Client: My target is a DUF721 domain-containing protein from a Candidatus Saccharibacteria bacterium: MDGIADILSKKNFDTPPEVRAIKDFVHRQYKHDVQVTLQPRSIVIAAHSAALIGTLRLNAPALQKAAQTEKKLIFRIQ

My starting design is an 83-residue minibinder: YKELFERFLKDNPGYSKNANKYQKLFNKLADKGESLLTIIFSVALKMEKDIEKASGKEKKELLKFEDKFFDFFQKEMEEENSS

Backbone model:
Amino acid sequence: MDGIADILSKKNFDTPPEVRAIKDFVHRQYKHDVQVTLQPRSIVIAAHSAALIGTLRLNAPALQKAAQTEKKLIFRIQ
Amino acid sequence: YKELFERFLKDNPGYSKNANKYQKLFNKLADKGESLLTIIFSVALKMEKDIEKASGKEKKELLKFEDKFFDFFQKEMEEENSS
Repeated sequence: MDGIADILSKKNFDTPPEVRAIKDFVHRQYKHDVQVTLQPRSIVIAAHSAALIGTLRLNAPALQKAAQTEKKLIFRIQ
Repeated sequence: YKELFERFLKDNPGYSKNANKYQKLFNKLADKGESLLTIIFSVALKMEKDIEKASGKEKKELLKFEDKFFDFFQKEMEEENSS
């Protein structure tokens, strides 16, 4: 009983909700994965596909709403 | 949505050499009722595949074309609901 709750406390609560929300949104919407890095005043979203990054840039307000964040979104092609 | 891609091509006439295939894909997806963002993503993925296969001048032209493509739609989406 306590083992499951303990795992959830250590793993899921250490993962920033903004990072999870963005990854989930992108995966559901575009069937692609992105790297998301949380910074003090911004969120860096990176992928190898210029097509994905360009499209996400067009949809930035939806990403901010999904993450419930006021942080600036930075899009990077790797 | 078909008129948007035609306007894009009119604004960027120097890229018509490869535009026919992207216009065909754009129009096909618009006829299927896909959302604008889905259409943009799908067309951009096709451009990206062509860029990976291209070299030299063709690659530079395709990179410019992709940049203009996203710039055009950035303006259109920022100006939606303006009359």

How does it sit?

Consultant: It rests its third and fourth helices on a mostly helical patch. From helix 3, Phe41 packs against target Tyr30, His32, Ala51, Leu52 and Thr55, while Glu48 hydrogen-bonds to target Ser49 and the backbone of target Ala50. Binder Ala44 and Leu45 meet target Ala51, and binder Leu37, Ile40, Phe70 and Gln74 gather around target Leu58. All structures and outcomes here are computed predictions, not measurements.

Client: What does F41E/F70E do?

Consultant: It ranks far worse than the start, with no reliable placement on the target. Binder Phe41 and Phe70 both cover target Ala51, and the latter also reaches target Gly54 and Leu58. Carboxylates are probably costly to bury against this largely nonpolar surface.

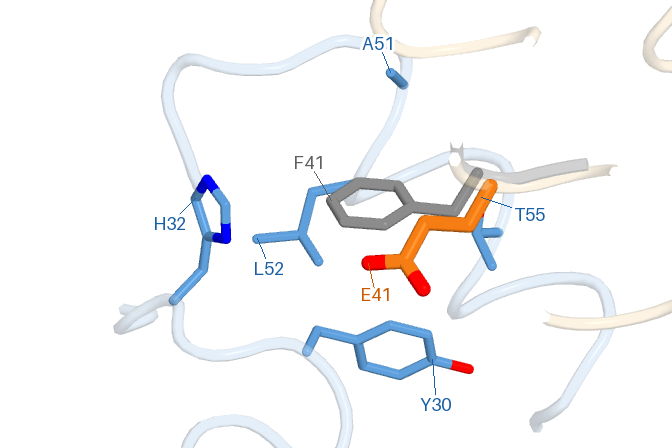
F41E is overlaid on the earlier pose, with the old side chain gray, the new one orange, and target residues, including Tyr30 and Ala51, blue. These views use one predicted model apiece and draw its polar contacts as dashes; the description keeps to bonds found in a majority of the models.

Client: And L45F/F73M?

Consultant: The prediction is about level, so the start remains the working design. Binder Phe45 keeps target Ala51 and adds target His32, while position 73 only grazes target Leu58 either way. An added contact need not bring a gain.

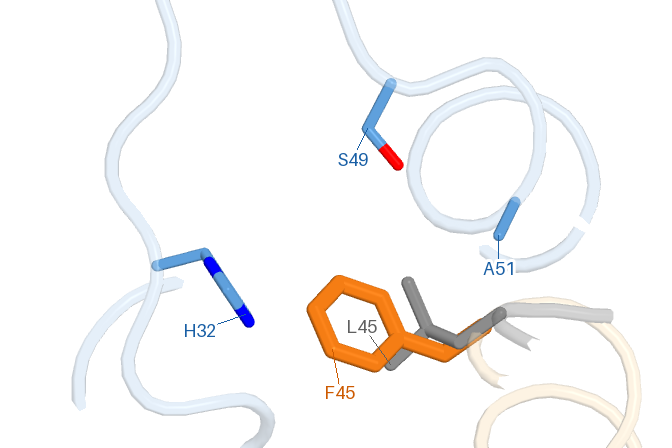
L45F appears beside target His32, Ser49 and Ala51.

Client: What about L45I/E48Y?

Consultant: This design underperforms badly in silico and finds no convincing pose. Tyrosine probably cannot reproduce the hydrogen bonds from binder Glu48 to target Ser49 and Ala50, though the branched isoleucine may also fit target Ala51 less well.

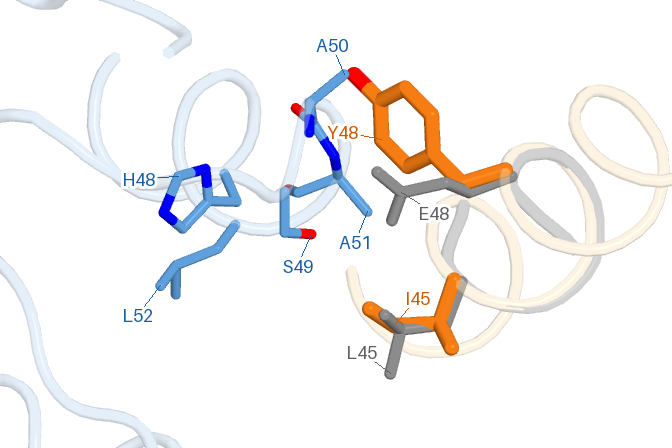
E48Y/L45I is laid onto the earlier pose near target Ser49, Ala50 and Ala51.

Client: How does E66Y/Q74L fare?

Consultant: It comes out far behind in the prediction, its placement uncertain. Binder Glu66 only brushes target Ala50 and Ala51, where tyrosine might crowd, and leucine removes the polar amide beside target Leu58. Either could be responsible.

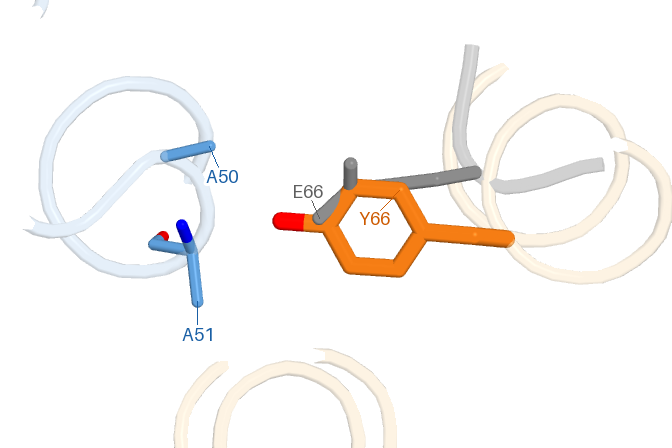
E66Y is shown with target Ala50 and Ala51.

Client: And L37A/A44G?

Consultant: That is expected to reduce affinity sharply, and no dependable pose emerges. Alanine probably cannot reach target Leu58 and Asn59 as binder Leu37 does. Glycine removes the methyl facing target Ala51 and may loosen helix 3.

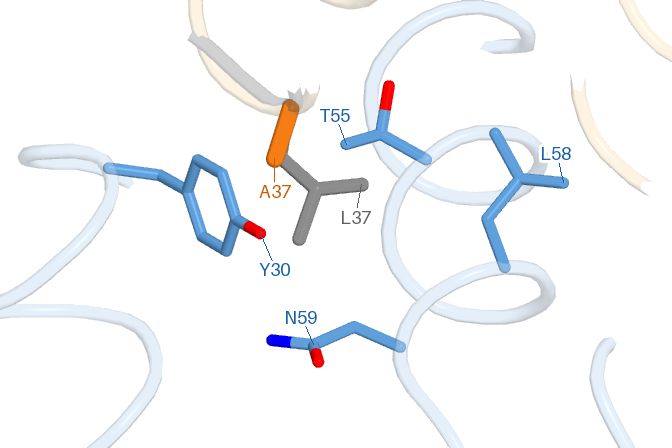
L37A is overlaid on the earlier pose near target Leu58 and Asn59.

Client: What happens with E48P/E66Q?

Consultant: It is far inferior by the score, without a settled pose. Proline removes the carboxylate that bonds to target Ser49 and Ala50 and can distort a helix, which likely matters more than the mild change at peripheral binder position 66.

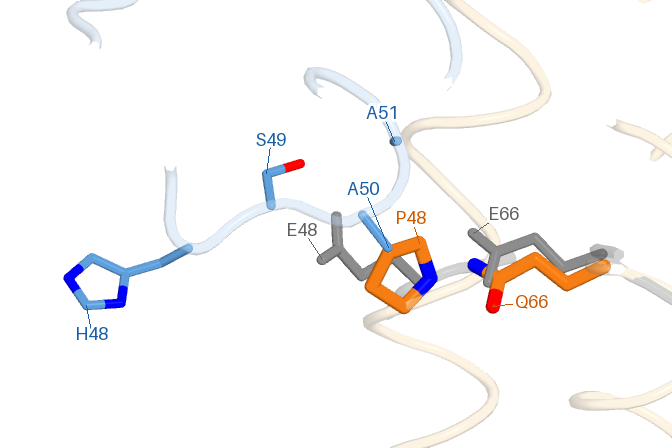
E48P/E66Q is placed on the earlier pose beside target Ser49, Ala50 and Ala51.

Client: What of F41I/E66T/M77W?

Consultant: It ranks far worse and cannot be placed with confidence. Isoleucine lacks the flat ring that lies against target Tyr30 and His32. The other mutations alter marginal contacts, including binder Met77 near target Leu58, and may share the blame.

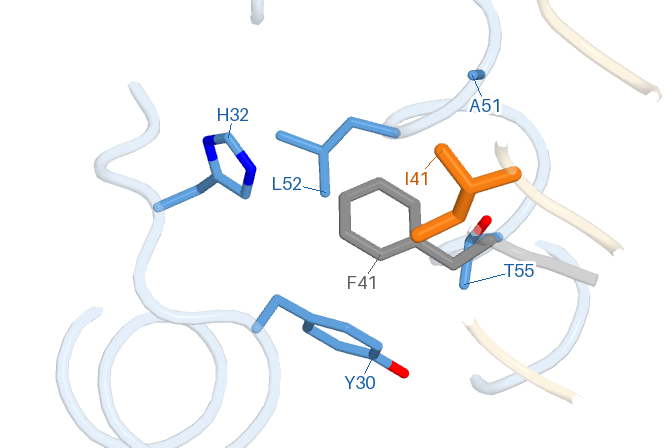
F41I is drawn with target Tyr30, His32, Ala51, Leu52 and Thr55.

Client: And L37M/T38V/A54L?

Consultant: This outperforms the start in silico and becomes the working design. Binder Met37 keeps target Leu58 and Asn59 and also reaches target Tyr30, plausibly through its longer, flexible chain. Binder Val38 gains packing against target Gln29, and binder Glu48 adds a hydrogen bond to the backbone of target Ala51. Leu54, in a binder loop, makes no lasting contact. The credit cannot be divided among the three.

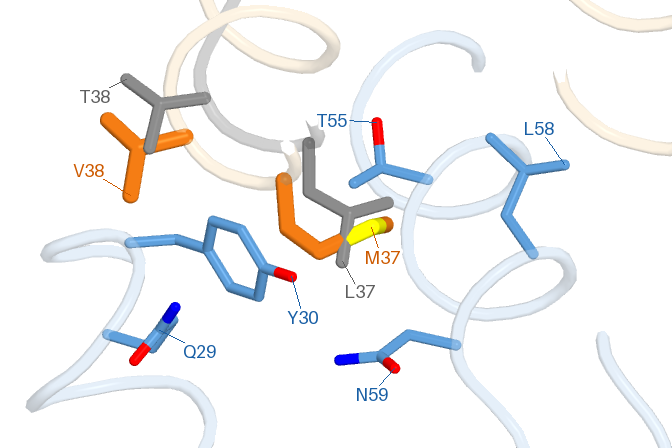
L37M/T38V appears with target Gln29, Tyr30, Leu58 and Asn59.

Client: From there, what does F41Q/E48S/Q74W do?

Consultant: It falls far behind the working design in the prediction, with no trustworthy pose. Glutamine gives up the binder's aromatic packing, serine is probably too short for the bonds to target Ser49, Ala50 and Ala51, and tryptophan may crowd target Leu58.

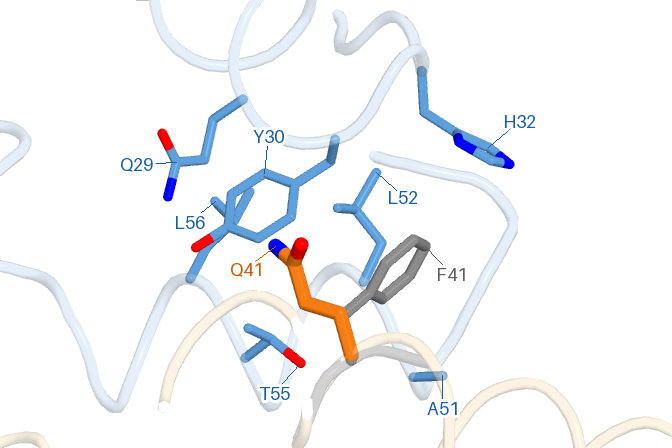
F41Q is overlaid on the earlier pose among target Tyr30, His32, Leu52 and Thr55.

Client: How about K59R/E66H?

Consultant: It is expected to enhance affinity, and both mutations carry forward. Binder His66 lightly touches target Ala50 and Ala51, where the working design's glutamate has no steady contact. Binder position 59 stays off the interface. Removing negative charge near binder Glu48 might help, but such faint contacts explain little.

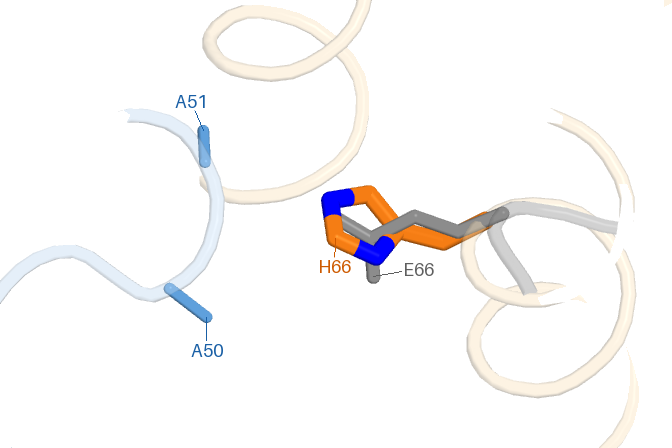
E66H is shown beside target Ala50 and Ala51.

Client: And F41Q/F70W?

Consultant: The design is far inferior by the score, and its pose is unresolved. A polar amide replaces the binder's Phe41 ring, while tryptophan may be too large for the spot binder Phe70 fills against target Ala51, Gly54, Thr55 and Leu58.

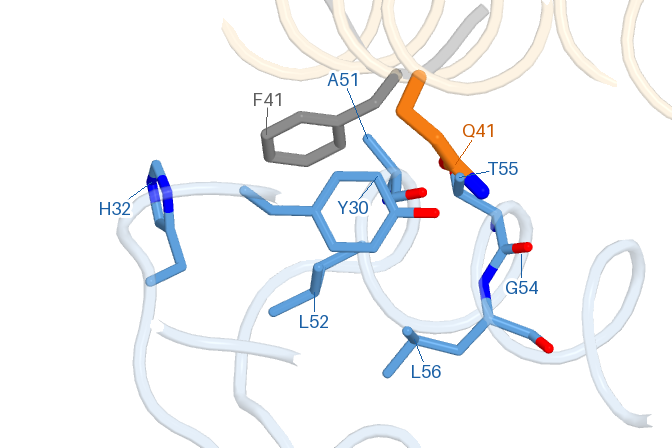
F41Q is laid onto the earlier pose near target Tyr30, His32 and Ala51.

Client: What does M37A/A44R give?

Consultant: A large reduction in affinity is expected, with no clear docking position. Alanine likely forfeits the methionine's reach to target Tyr30, Leu58 and Asn59. Arginine puts a long, charged chain where only a methyl faces target Ala51.

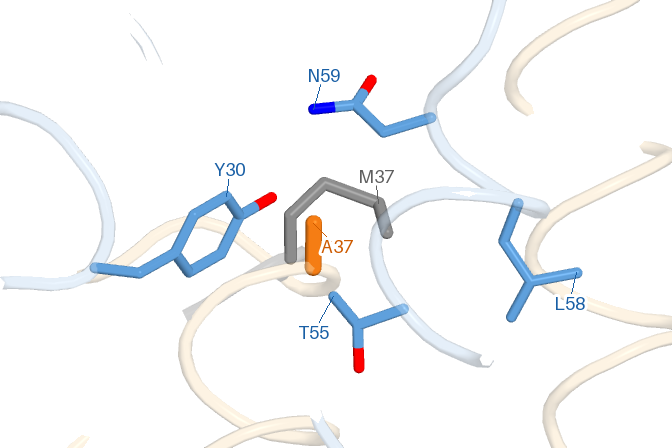
M37A appears with target Tyr30, Leu58 and Asn59.

Client: And L45V/M77I?

Consultant: It ranks worse, so it is not kept. The shorter binder Val45 barely reaches target Ala51, while binder Ile77 gains packing on target Leu58. That gain may not offset the looser contact, or these beta-branched residues may suit the helices less.

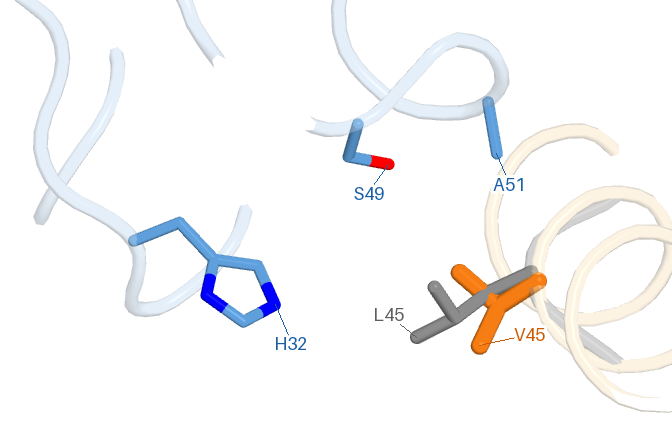
L45V is drawn near target His32, Ser49 and Ala51.

Client: What about E79K/E80R?

Consultant: It comes out ahead in the prediction and becomes the working design. Neither helix 4 position has a steady target contact before or after, so contacts do not explain it. The shift toward positive charge might alter longer-range electrostatics.

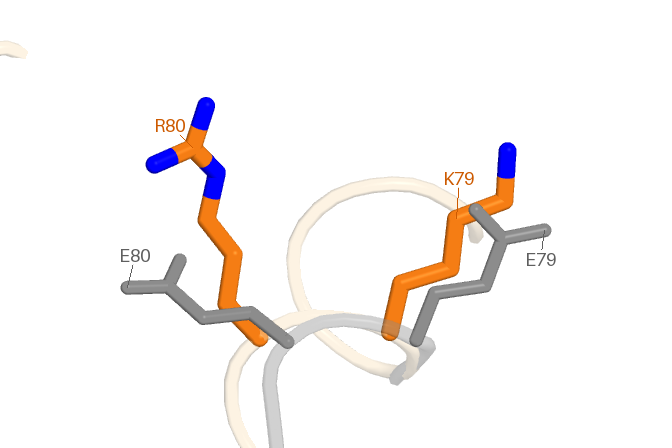
E79K/E80R is shown with no target residue close enough to draw.

Client: How does M37K/E48Y do?

Consultant: It underperforms heavily in silico, lacking a credible pose. Lysine brings charge to the packing against target Tyr30 and Asn59, and tyrosine removes the carboxylate that bonds to target Ser49, Ala50 and Ala51. Both plausibly hurt.

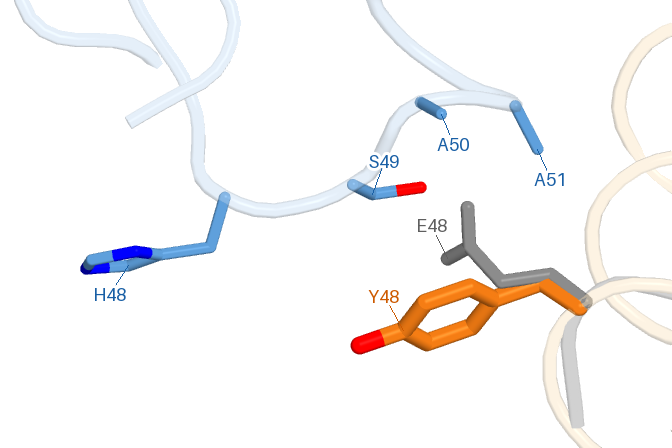
E48Y is overlaid on the earlier pose by target Ser49, Ala50 and Ala51.

Client: And F41H/L45I?

Consultant: This ranks far worse. Binder His41 retains target Tyr30, Leu52 and Thr55 but loses target His32 and Ala51, whereas binder Ile45 still meets target Ala51. That points toward the smaller, more polar ring, without clearing the isoleucine.

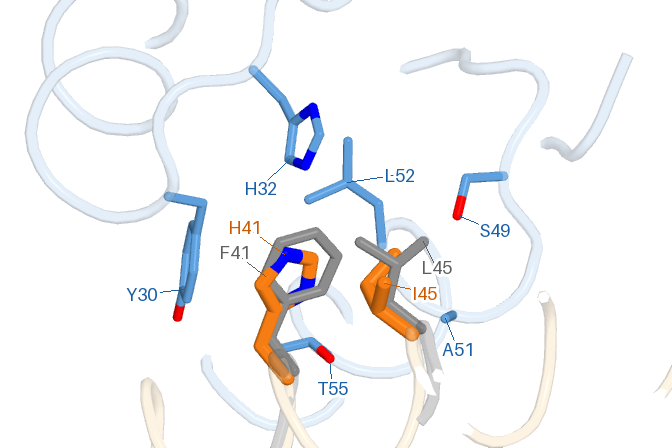
F41H/L45I appears with target Tyr30, His32, Ala51, Leu52 and Thr55.

Client: What happens with Y1S/V43T?

Consultant: It is superior by the score, and both mutations join the working design. Neither the binder's first residue nor position 43 in helix 3 engages the target steadily, before or after. The contacts leave this gain unexplained.

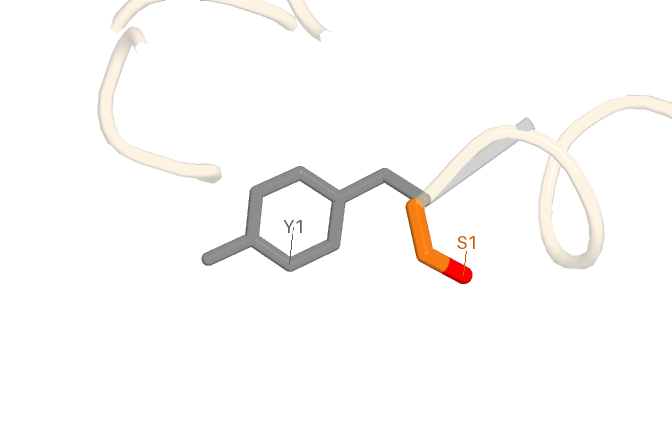
Y1S is shown with no target residue near enough to include.

Client: And S35G/F70R?

Consultant: It lands far behind in the prediction. Binder Arg70 loses the phenylalanine's packing on target Ala51, Gly54 and Leu58, a surface offering its charge no partner. That probably outweighs losing the faint touch between binder loop residue Ser35 and target Gln29.

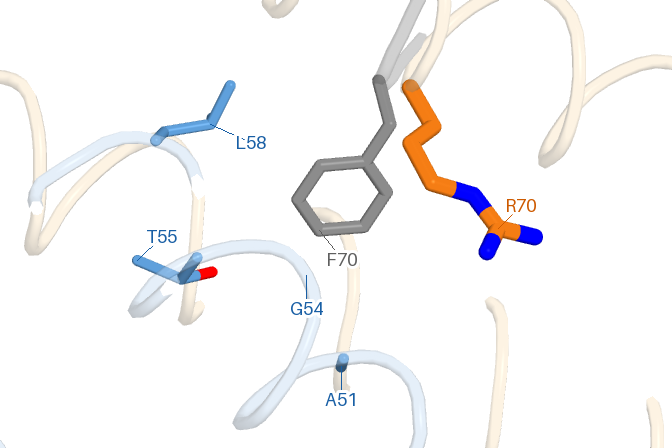
F70R is drawn with target Ala51, Gly54, Thr55 and Leu58.

Client: What about I40K/F41L/H66N?

Consultant: It is expected to reduce affinity greatly, and no reliable pose results. Lysine brings charge beside target Leu58, leucine probably covers less than the binder's Phe41 ring, and asparagine alters a light contact with target Ala50 and Ala51. Their effects cannot be separated.

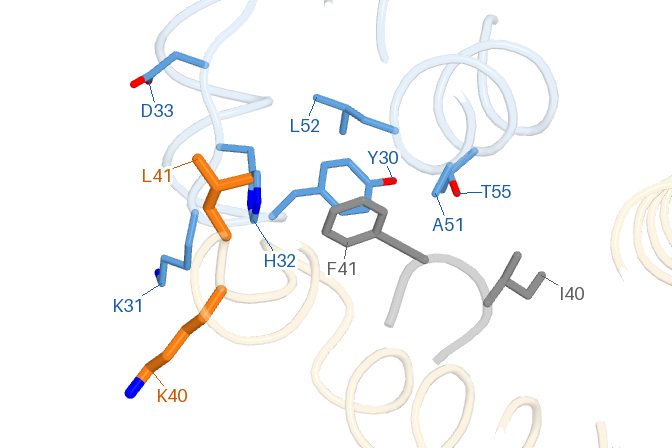
F41L/I40K is laid onto the earlier pose near target Tyr30, His32, Leu52 and Thr55.

Client: Which design is best overall?

Consultant: The one combining L37M/T38V/A54L, K59R/E66H, E79K/E80R and Y1S/V43T. It ranks far better than the start, and its predicted interface is confident. Its sequence is: SKELFERFLKDNPGYSKNANKYQKLFNKLADKGESLMVIIFSTALKMEKDIEKLSGKERKELLKFHDKFFDFFQKEMEKRNSS

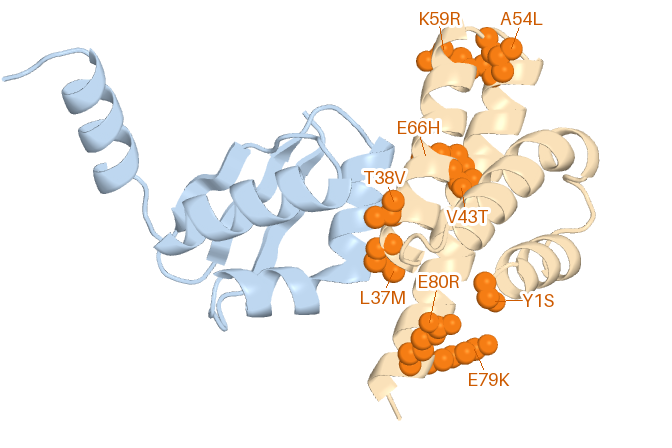
The final complex shows the target in pale blue and the binder in pale orange, with side chains changed from the start as orange spheres.

Client: So what does this target want from a binder?

Consultant: The predictions favor nonpolar packing beside one polar anchor. On the binder, that means phenylalanine at 41 against target Tyr30, His32, Ala51, Leu52 and Thr55, phenylalanine at 70 over target Gly54 and its neighbors, and glutamate at 48 bonding to target Ser49 and the adjacent backbone.

Around these, they favor methionine at binder position 37, with a small Ala44 and a leucine or phenylalanine at 45 facing target Ala51. Binder Ile40, Phe73, Gln74 and Met77 help cover target Leu58. Changes away from the interface can also improve the ranking.

They disfavor designs that put new charge on the nonpolar patch, shorten packing side chains, or replace binder Phe41, Phe70 or Glu48. Since the mutations all come in groups, each single-position preference remains an inference.